Antibody Fv designs against a bacterial 2Fe-2S cluster binding protein

The target was a bacterial protein containing a 2Fe-2S iron-sulfur cluster binding domain. The site consisted mostly of loops, one of them rich in cysteine, with a small hydrophobic patch and several acidic residues nearby.

Target sequence: MADDTIQLEVDLDGAHHTLACGRNEPLLTAMLRLGLKAPHSCRMGECGTCMCTLLEGKVHLRNNEVLDPDDLAQGWILACQAIADTPTVKVKFPD

Starting Fv: VH: EVQLVESGGGVVQPGGSLRLSCVASGFTVSDYSFNWVRQAPGKGLEWVAFVNRIINKKYYAESVRGRFTISRDDSKNTVFLQMDSLRPEDTAIYYCAKDPGYRKGSSAPHYFDHWGQGTLVTVSS VL: QSALTQPASVSGSPGQSITISCTGTSSDVRHRYHVSWYRQHPGEAPKAIIFDASKRPSGISNRFSGSKFGNTASLTISGLQAEDEADYYCAALVKRRRTLFGGGTKVTVL

Predicted complex (target, then binder):
Amino acid sequence: MADDTIQLEVDLDGAHHTLACGRNEPLLTAMLRLGLKAPHSCRMGECGTCMCTLLEGKVHLRNNEVLDPDDLAQGWILACQAIADTPTVKVKFPD
Amino acid sequence: EVQLVESGGGVVQPGGSLRLSCVASGFTVSDYSFNWVRQAPGKGLEWVAFVNRIINKKYYAESVRGRFTISRDDSKNTVFLQMDSLRPEDTAIYYCAKDPGYRKGSSAPHYFDHWGQGTLVTVSS
Amino acid sequence: QSALTQPASVSGSPGQSITISCTGTSSDVRHRYHVSWYRQHPGEAPKAIIFDASKRPSGISNRFSGSKFGNTASLTISGLQAEDEADYYCAALVKRRRTLFGGGTKVTVL
């Protein structure tokens, strides 16, 4: 792994994608930069449109005004606010 | 042809229950998120409840939390508001409103883009 | 404080421009992406006229414009007409995925 990137795997609309994501780059920002049509709206942690499940790895959220502790325990994250804490992160958007 | 039609309003005593329905036509309920918004006679708008498209996550105003339940039945193309332990201050016209921001596979704004005509709930003895 | 602050009423003559303010605390409006405005004629359901602070839904006249600066969102109606006489509400998406409405502004066309 490059010292400034992590490996981001994304399941979106039945397709699997592998991306390079910056170590301090929100996961959604990497997805949009590479042309994925990931769901989003506010990009500020306020609306929940970018909700996805964390399947592998760990992240922290810069801001979260939508997910409660039970949602987090079930693996929900906000792609627009999530920063990877591990060298590989895998997420899945709902169908 | 896009329509939201609320029903189930009426007169009920304090402590009673009502179930409001919001039947959608011209679009598919499972593609969107929904709100209930109420307006007491002569007063402004008050947001009541929201259900998201993704996992049916539900959010409520504090004034109704624990007493009201928003839900939907995609097979009937219908959104519901179950109202329990009704109080006189719940008297209002109740509107169902669509949120375009959750359409699958796209990014869209969050606002109330279509509203029903409302159904009146009166809580009095 | 739980409501966005709007003036109770604003009036203008036909052809004039009027502006309705919508002010919250710094946590209510300043960083909020989803600010919207609704018009309600007497006896009718509200209708969206502005979303995302400044954008118009399809079919809404360009006489309606919106802006946001700091803690204040503004709705401007130019070329005021008789049918603009109505109640106007701002709304913002706030913490815990809730919507907060302003108290409403009655617009009177003199």

All structures and binding effects here came from computational prediction, and none was tested in a laboratory. Residues were numbered sequentially along each chain, without an antibody numbering scheme.

At the start, CDR-H2 lay against target Met51, Trp76 and Asp71, while CDR-H3 and the light chain gathered around the target stretch from His40 to Thr49. Each design was made from the incumbent, the best design so far, and compared with it.

What heavy-chain A108V did, basically, was boost predicted binding. Ala108 in CDR-H3 had hydrogen bonded through its backbone to target Ser41. Valine kept that bond, added one between its backbone and that of target His40, and packed against target Thr49. The branched side chain probably filled space that alanine left empty, outweighing some lost light-chain contact with target Cys47. This design became the incumbent.

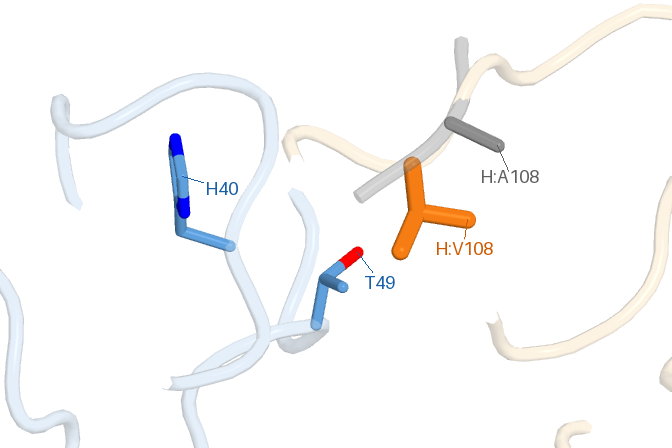
Heavy-chain A108V beside target His40 and Thr49, with the old side chain in gray, the new one in orange and target residues in blue. Dashes in these pictures mark polar contacts in a single prediction; the text counts only contacts that most of the models share.

Here heavy-chain S106I with light-chain R97K lowered predicted binding sharply. Ser106 had grazed target Ala38, Pro39 and His40, while Arg97 had packed on target Cys47 and bonded backbone to backbone with target Glu46. The new complex could not be modelled reliably, so neither swap could be singled out.

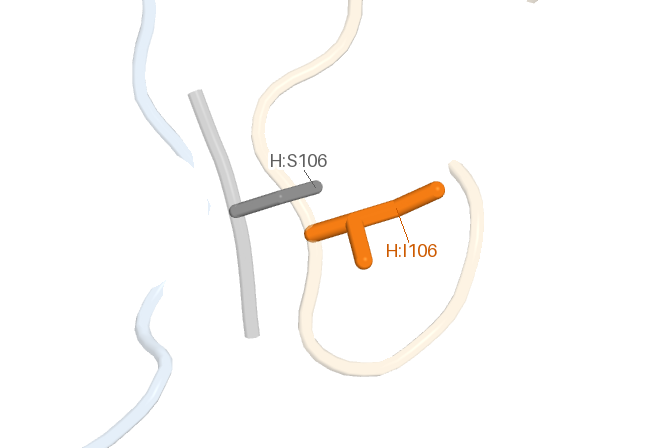
Heavy-chain S106I, with no target residue near enough to be drawn.

Heavy-chain K104R/S106G/S107H came next, and the predicted verdict was a gain. Where Ser106 had only brushed the target, Gly106 hydrogen bonded through its backbone to target His40. Arg104 lost the lysine's salt bridge to target Asp13, and His107 remained marginal. Glycine plausibly let the loop settle closer, though no swap was isolated. All three were carried forward.

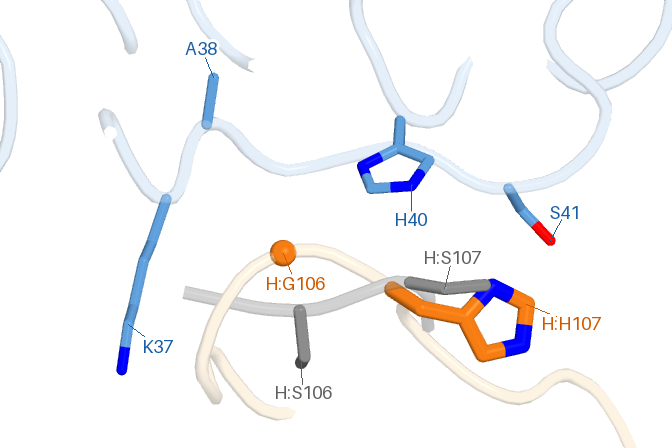
Heavy-chain S106G/S107H beside target Lys37, Ala38, His40 and Ser41.

Heavy-chain K58Q/H110L with light-chain V94G left modelled binding about level with the incumbent. Leu110 exchanged the histidine's hydrogen bond to target Thr49 for packing on target Ser41 and Cys47, while light-chain His34 lost its bond to that serine. Positions 58 and 94 had little or no contact either way. Gains and losses may have cancelled, and the incumbent stayed.

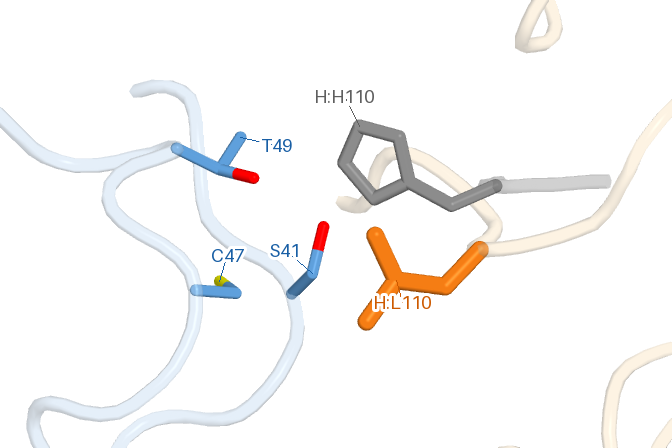
Heavy-chain H110L beside target Ser41, Cys47 and Thr49.

What heavy-chain R103M with light-chain L93T/R96K did was reduce predicted binding. Position 103 had no stable contact before or after, and Thr93 lost the leucine's faint touch on target Cys47. The backbone bond at position 96 moved from target Glu65 to Glu46, and light-chain Arg30 and His31 lost contact with that glutamate. A shift in the light-chain loops may have been the cost.

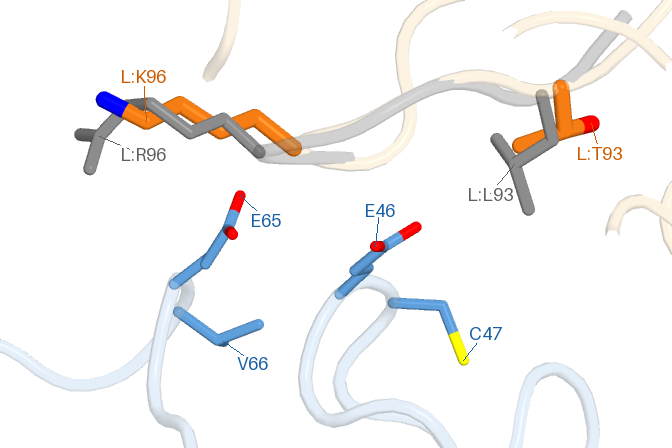
Light-chain L93T/R96K beside target Glu46, Cys47, Glu65 and Val66.

Heavy-chain I54A with light-chain H34W lowered expected binding. Ile54 had covered target Met51, Trp76 and Pro94, but alanine reached only the proline. Trp34 still packed on target Ser41 and Cys42 but lacked the histidine's hydrogen bond to the serine. Either the thinner hydrophobic cover or the missing bond could have been responsible.

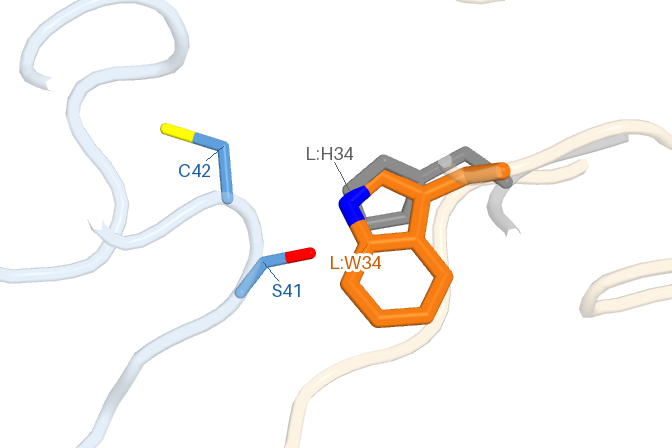
Light-chain H34W beside target Ser41 and Cys42.

For heavy-chain I55R with light-chain R32G, the computed verdict was neutral. Arg55 kept the isoleucine's packing on target Met51 and Trp76, and added salt bridges to target Asp70 and Asp71 and a hydrogen bond to target Gln74. Position 32 had no lasting contact in either form, though nearby light-chain Arg30 lost its salt bridge to target Glu46. Neither swap was kept.

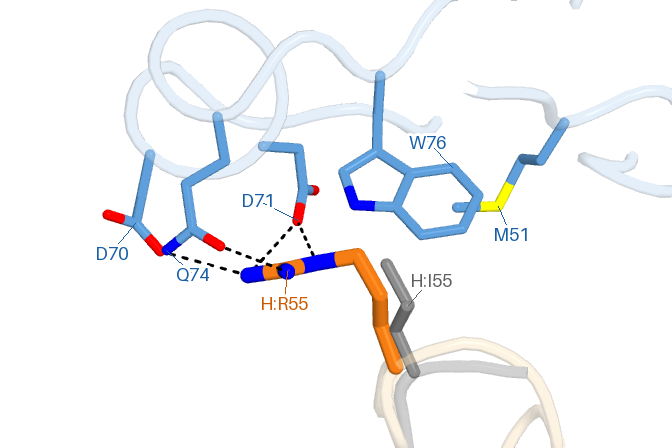
Heavy-chain I55R beside target Met51, Asp70, Asp71, Gln74 and Trp76.

With heavy-chain Y59N/G106D and light-chain R96Q, predicted binding fell far below the incumbent. Tyr59 had packed on target Val66 and bonded to its backbone, and the shorter asparagine did neither. Gln96 lost the backbone bond to target Glu65. Asp106 kept the bonds to target His40 but pressed a side chain against it and target Lys37. Any of the three could have contributed.

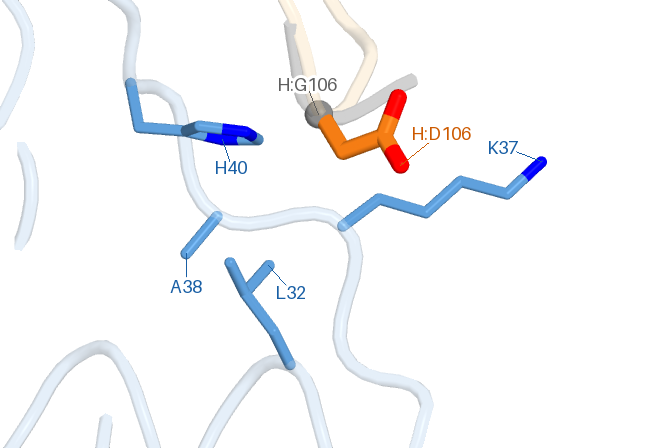
Heavy-chain G106D beside target Leu32, Lys37, Ala38 and His40.

What heavy-chain K57I/R103S with light-chain R30D did was cut predicted binding steeply. Ile57 packed on target Met51 and Val66 but gave up the lysine's salt bridges to target Asp68 and Asp71. Asp30 lost the arginine's salt bridge to target Glu46, and position 103 still made no stable contact. Removing positive charge opposite an acidic surface was the likely problem.

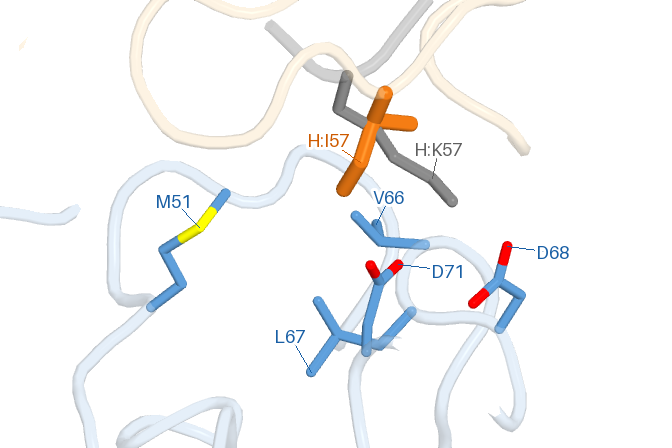
Heavy-chain K57I beside target Met51, Val66, Leu67, Asp68 and Asp71.

Heavy-chain I55R on its own kept modelled binding steady. Arginine again retained the hydrophobic packing and reached target Asp70, Asp71 and Gln74. The new polar contacts perhaps only repaid the cost of pulling charged groups out of water and fixing a flexible side chain. Ile55 stayed.

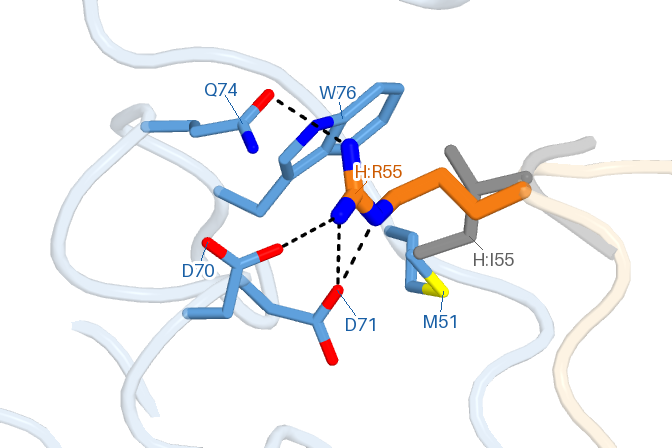
Heavy-chain I55R beside target Met51, Asp70, Asp71, Gln74 and Trp76.

The predicted verdict on heavy-chain G106H was a loss. The glycine's backbone bonds to target His40 disappeared, and histidine only skimmed target Lys37 through His40. This lone swap suggested that the loop had little room for a side chain there.

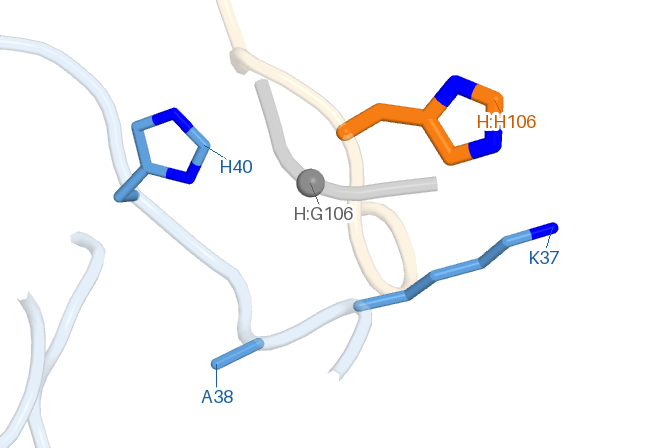
Heavy-chain G106H beside target Lys37, Ala38 and His40.

Heavy-chain G105D/H110L moved predicted binding up against the incumbent. Gly105 had scarcely met target Lys37, whereas aspartate formed a salt bridge with it. Leu110 again traded the bond to target Thr49 for packing on target Ser41 and Cys47. Heavy-chain Arg103 also engaged, bonding to the backbone of target Lys37 and packing on target Pro39. H110L had appeared in a neutral design, which hinted that the new charge pair mattered, but its partner swaps had differed there. Both swaps entered the incumbent.

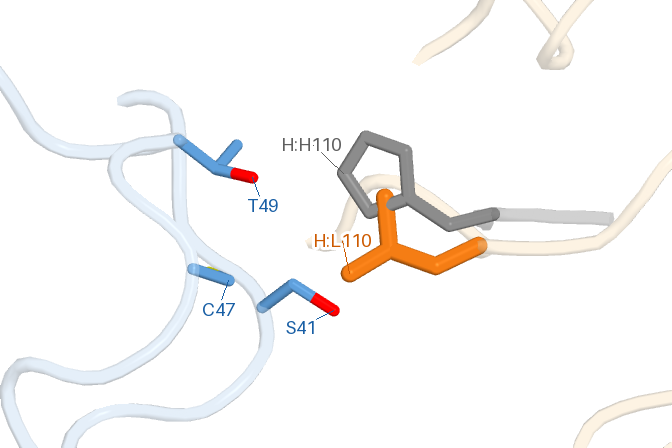
Heavy-chain H110L beside target Ser41, Cys47 and Thr49.

What heavy-chain G106Q did was weaken predicted binding greatly. Glutamine kept the bonds to target His40, packed on target Leu32 and Lys37, and bonded to the backbone of target Leu36. However, heavy-chain Arg103 lost its hold on target Asp13, Lys37 and Pro39. Making room for a side chain at 106 apparently disturbed the rest of the loop.

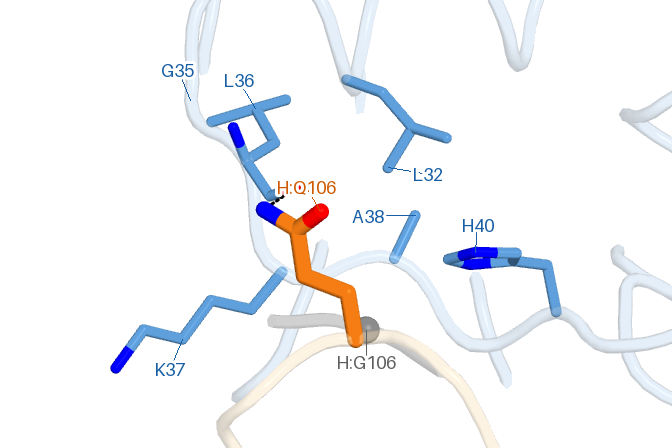
Heavy-chain G106Q beside target Leu32, Gly35, Leu36, Lys37, Ala38 and His40.

Here heavy-chain K57N/D105Y with light-chain K95Y lowered computed binding by a wide margin. Asn57 replaced the salt bridges to target Asp68 and Asp71 with a hydrogen bond to the latter, and Tyr105 lost the salt bridge to target Lys37. Tyr95 packed on target Glu65 as lysine had. The broken charge pairs were the likeliest explanation.

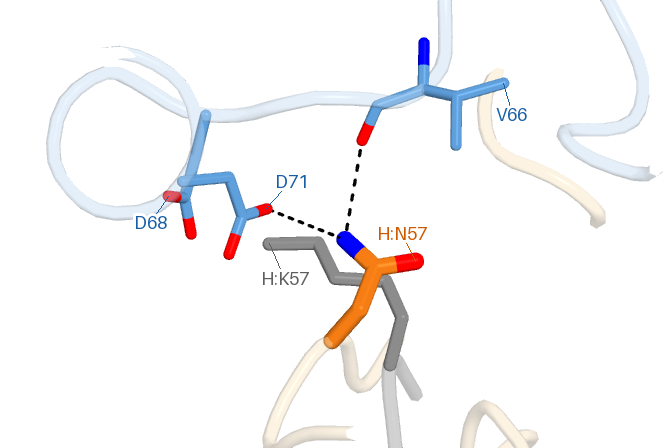
Heavy-chain K57N beside target Val66, Asp68 and Asp71.

For heavy-chain R53K/I54F, the predicted verdict was a large loss. Lys53 dropped the arginine's hydrogen bond to the backbone of target Asp95. Phe54 kept target Met51 and Pro94 but missed Trp76, and heavy-chain Asp105 lost its salt bridge to target Lys37. Both swaps preserved chemical class, so side-chain shape and reach probably mattered.

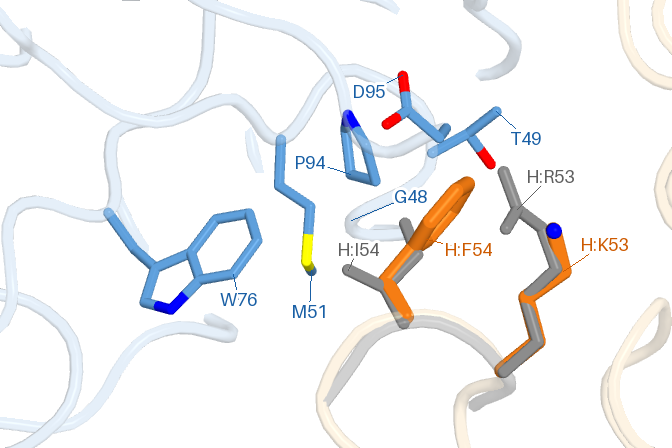
Heavy-chain R53K/I54F beside target Gly48, Thr49, Met51, Trp76, Pro94 and Asp95.

The best design overall carried heavy-chain K104R/G105D/S106G/S107H/A108V/H110L, all in CDR-H3, with the light chain unchanged. Its interface was modelled confidently, and its predicted binding was far better than that of the starting Fv.

Final Fv: VH: EVQLVESGGGVVQPGGSLRLSCVASGFTVSDYSFNWVRQAPGKGLEWVAFVNRIINKKYYAESVRGRFTISRDDSKNTVFLQMDSLRPEDTAIYYCAKDPGYRRDGHVPLYFDHWGQGTLVTVSS VL: QSALTQPASVSGSPGQSITISCTGTSSDVRHRYHVSWYRQHPGEAPKAIIFDASKRPSGISNRFSGSKFGNTASLTISGLQAEDEADYYCAALVKRRRTLFGGGTKVTVL

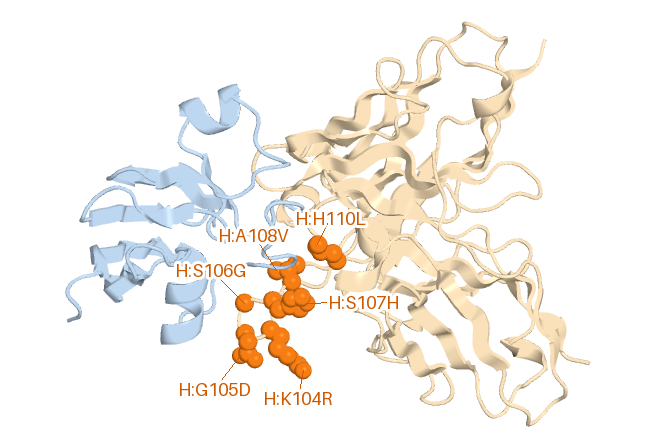
The final complex, with the target in pale blue, the binder in pale orange and side chains that differ from the start as orange spheres.

For this target, the predictions favored a CDR-H3 lying close along target Lys37 to Ser41. That meant heavy-chain glycine at 106 and valine at 108, both bonding through their backbones to target His40. They also favored, as a pair, an acidic residue at heavy-chain 105 facing target Lys37 and leucine at 110 against target Cys47, with Arg103 supporting the loop.

In CDR-H2 they favored heavy-chain Ile54 on the target's Met51, Trp76 and Pro94 patch and Lys57 opposite target Asp68 and Asp71, flanked by Arg53 and Tyr59, although these were only changed alongside other swaps. Position 55 accepted isoleucine or arginine. The light chain was best left alone, with His34 at target Ser41 and Cys42 and CDR-L3 along target Glu46, Cys47 and Glu65. The predictions disfavored bulk at heavy-chain 106, a much smaller or aromatic residue at 54, and loss of the positive charge at 57.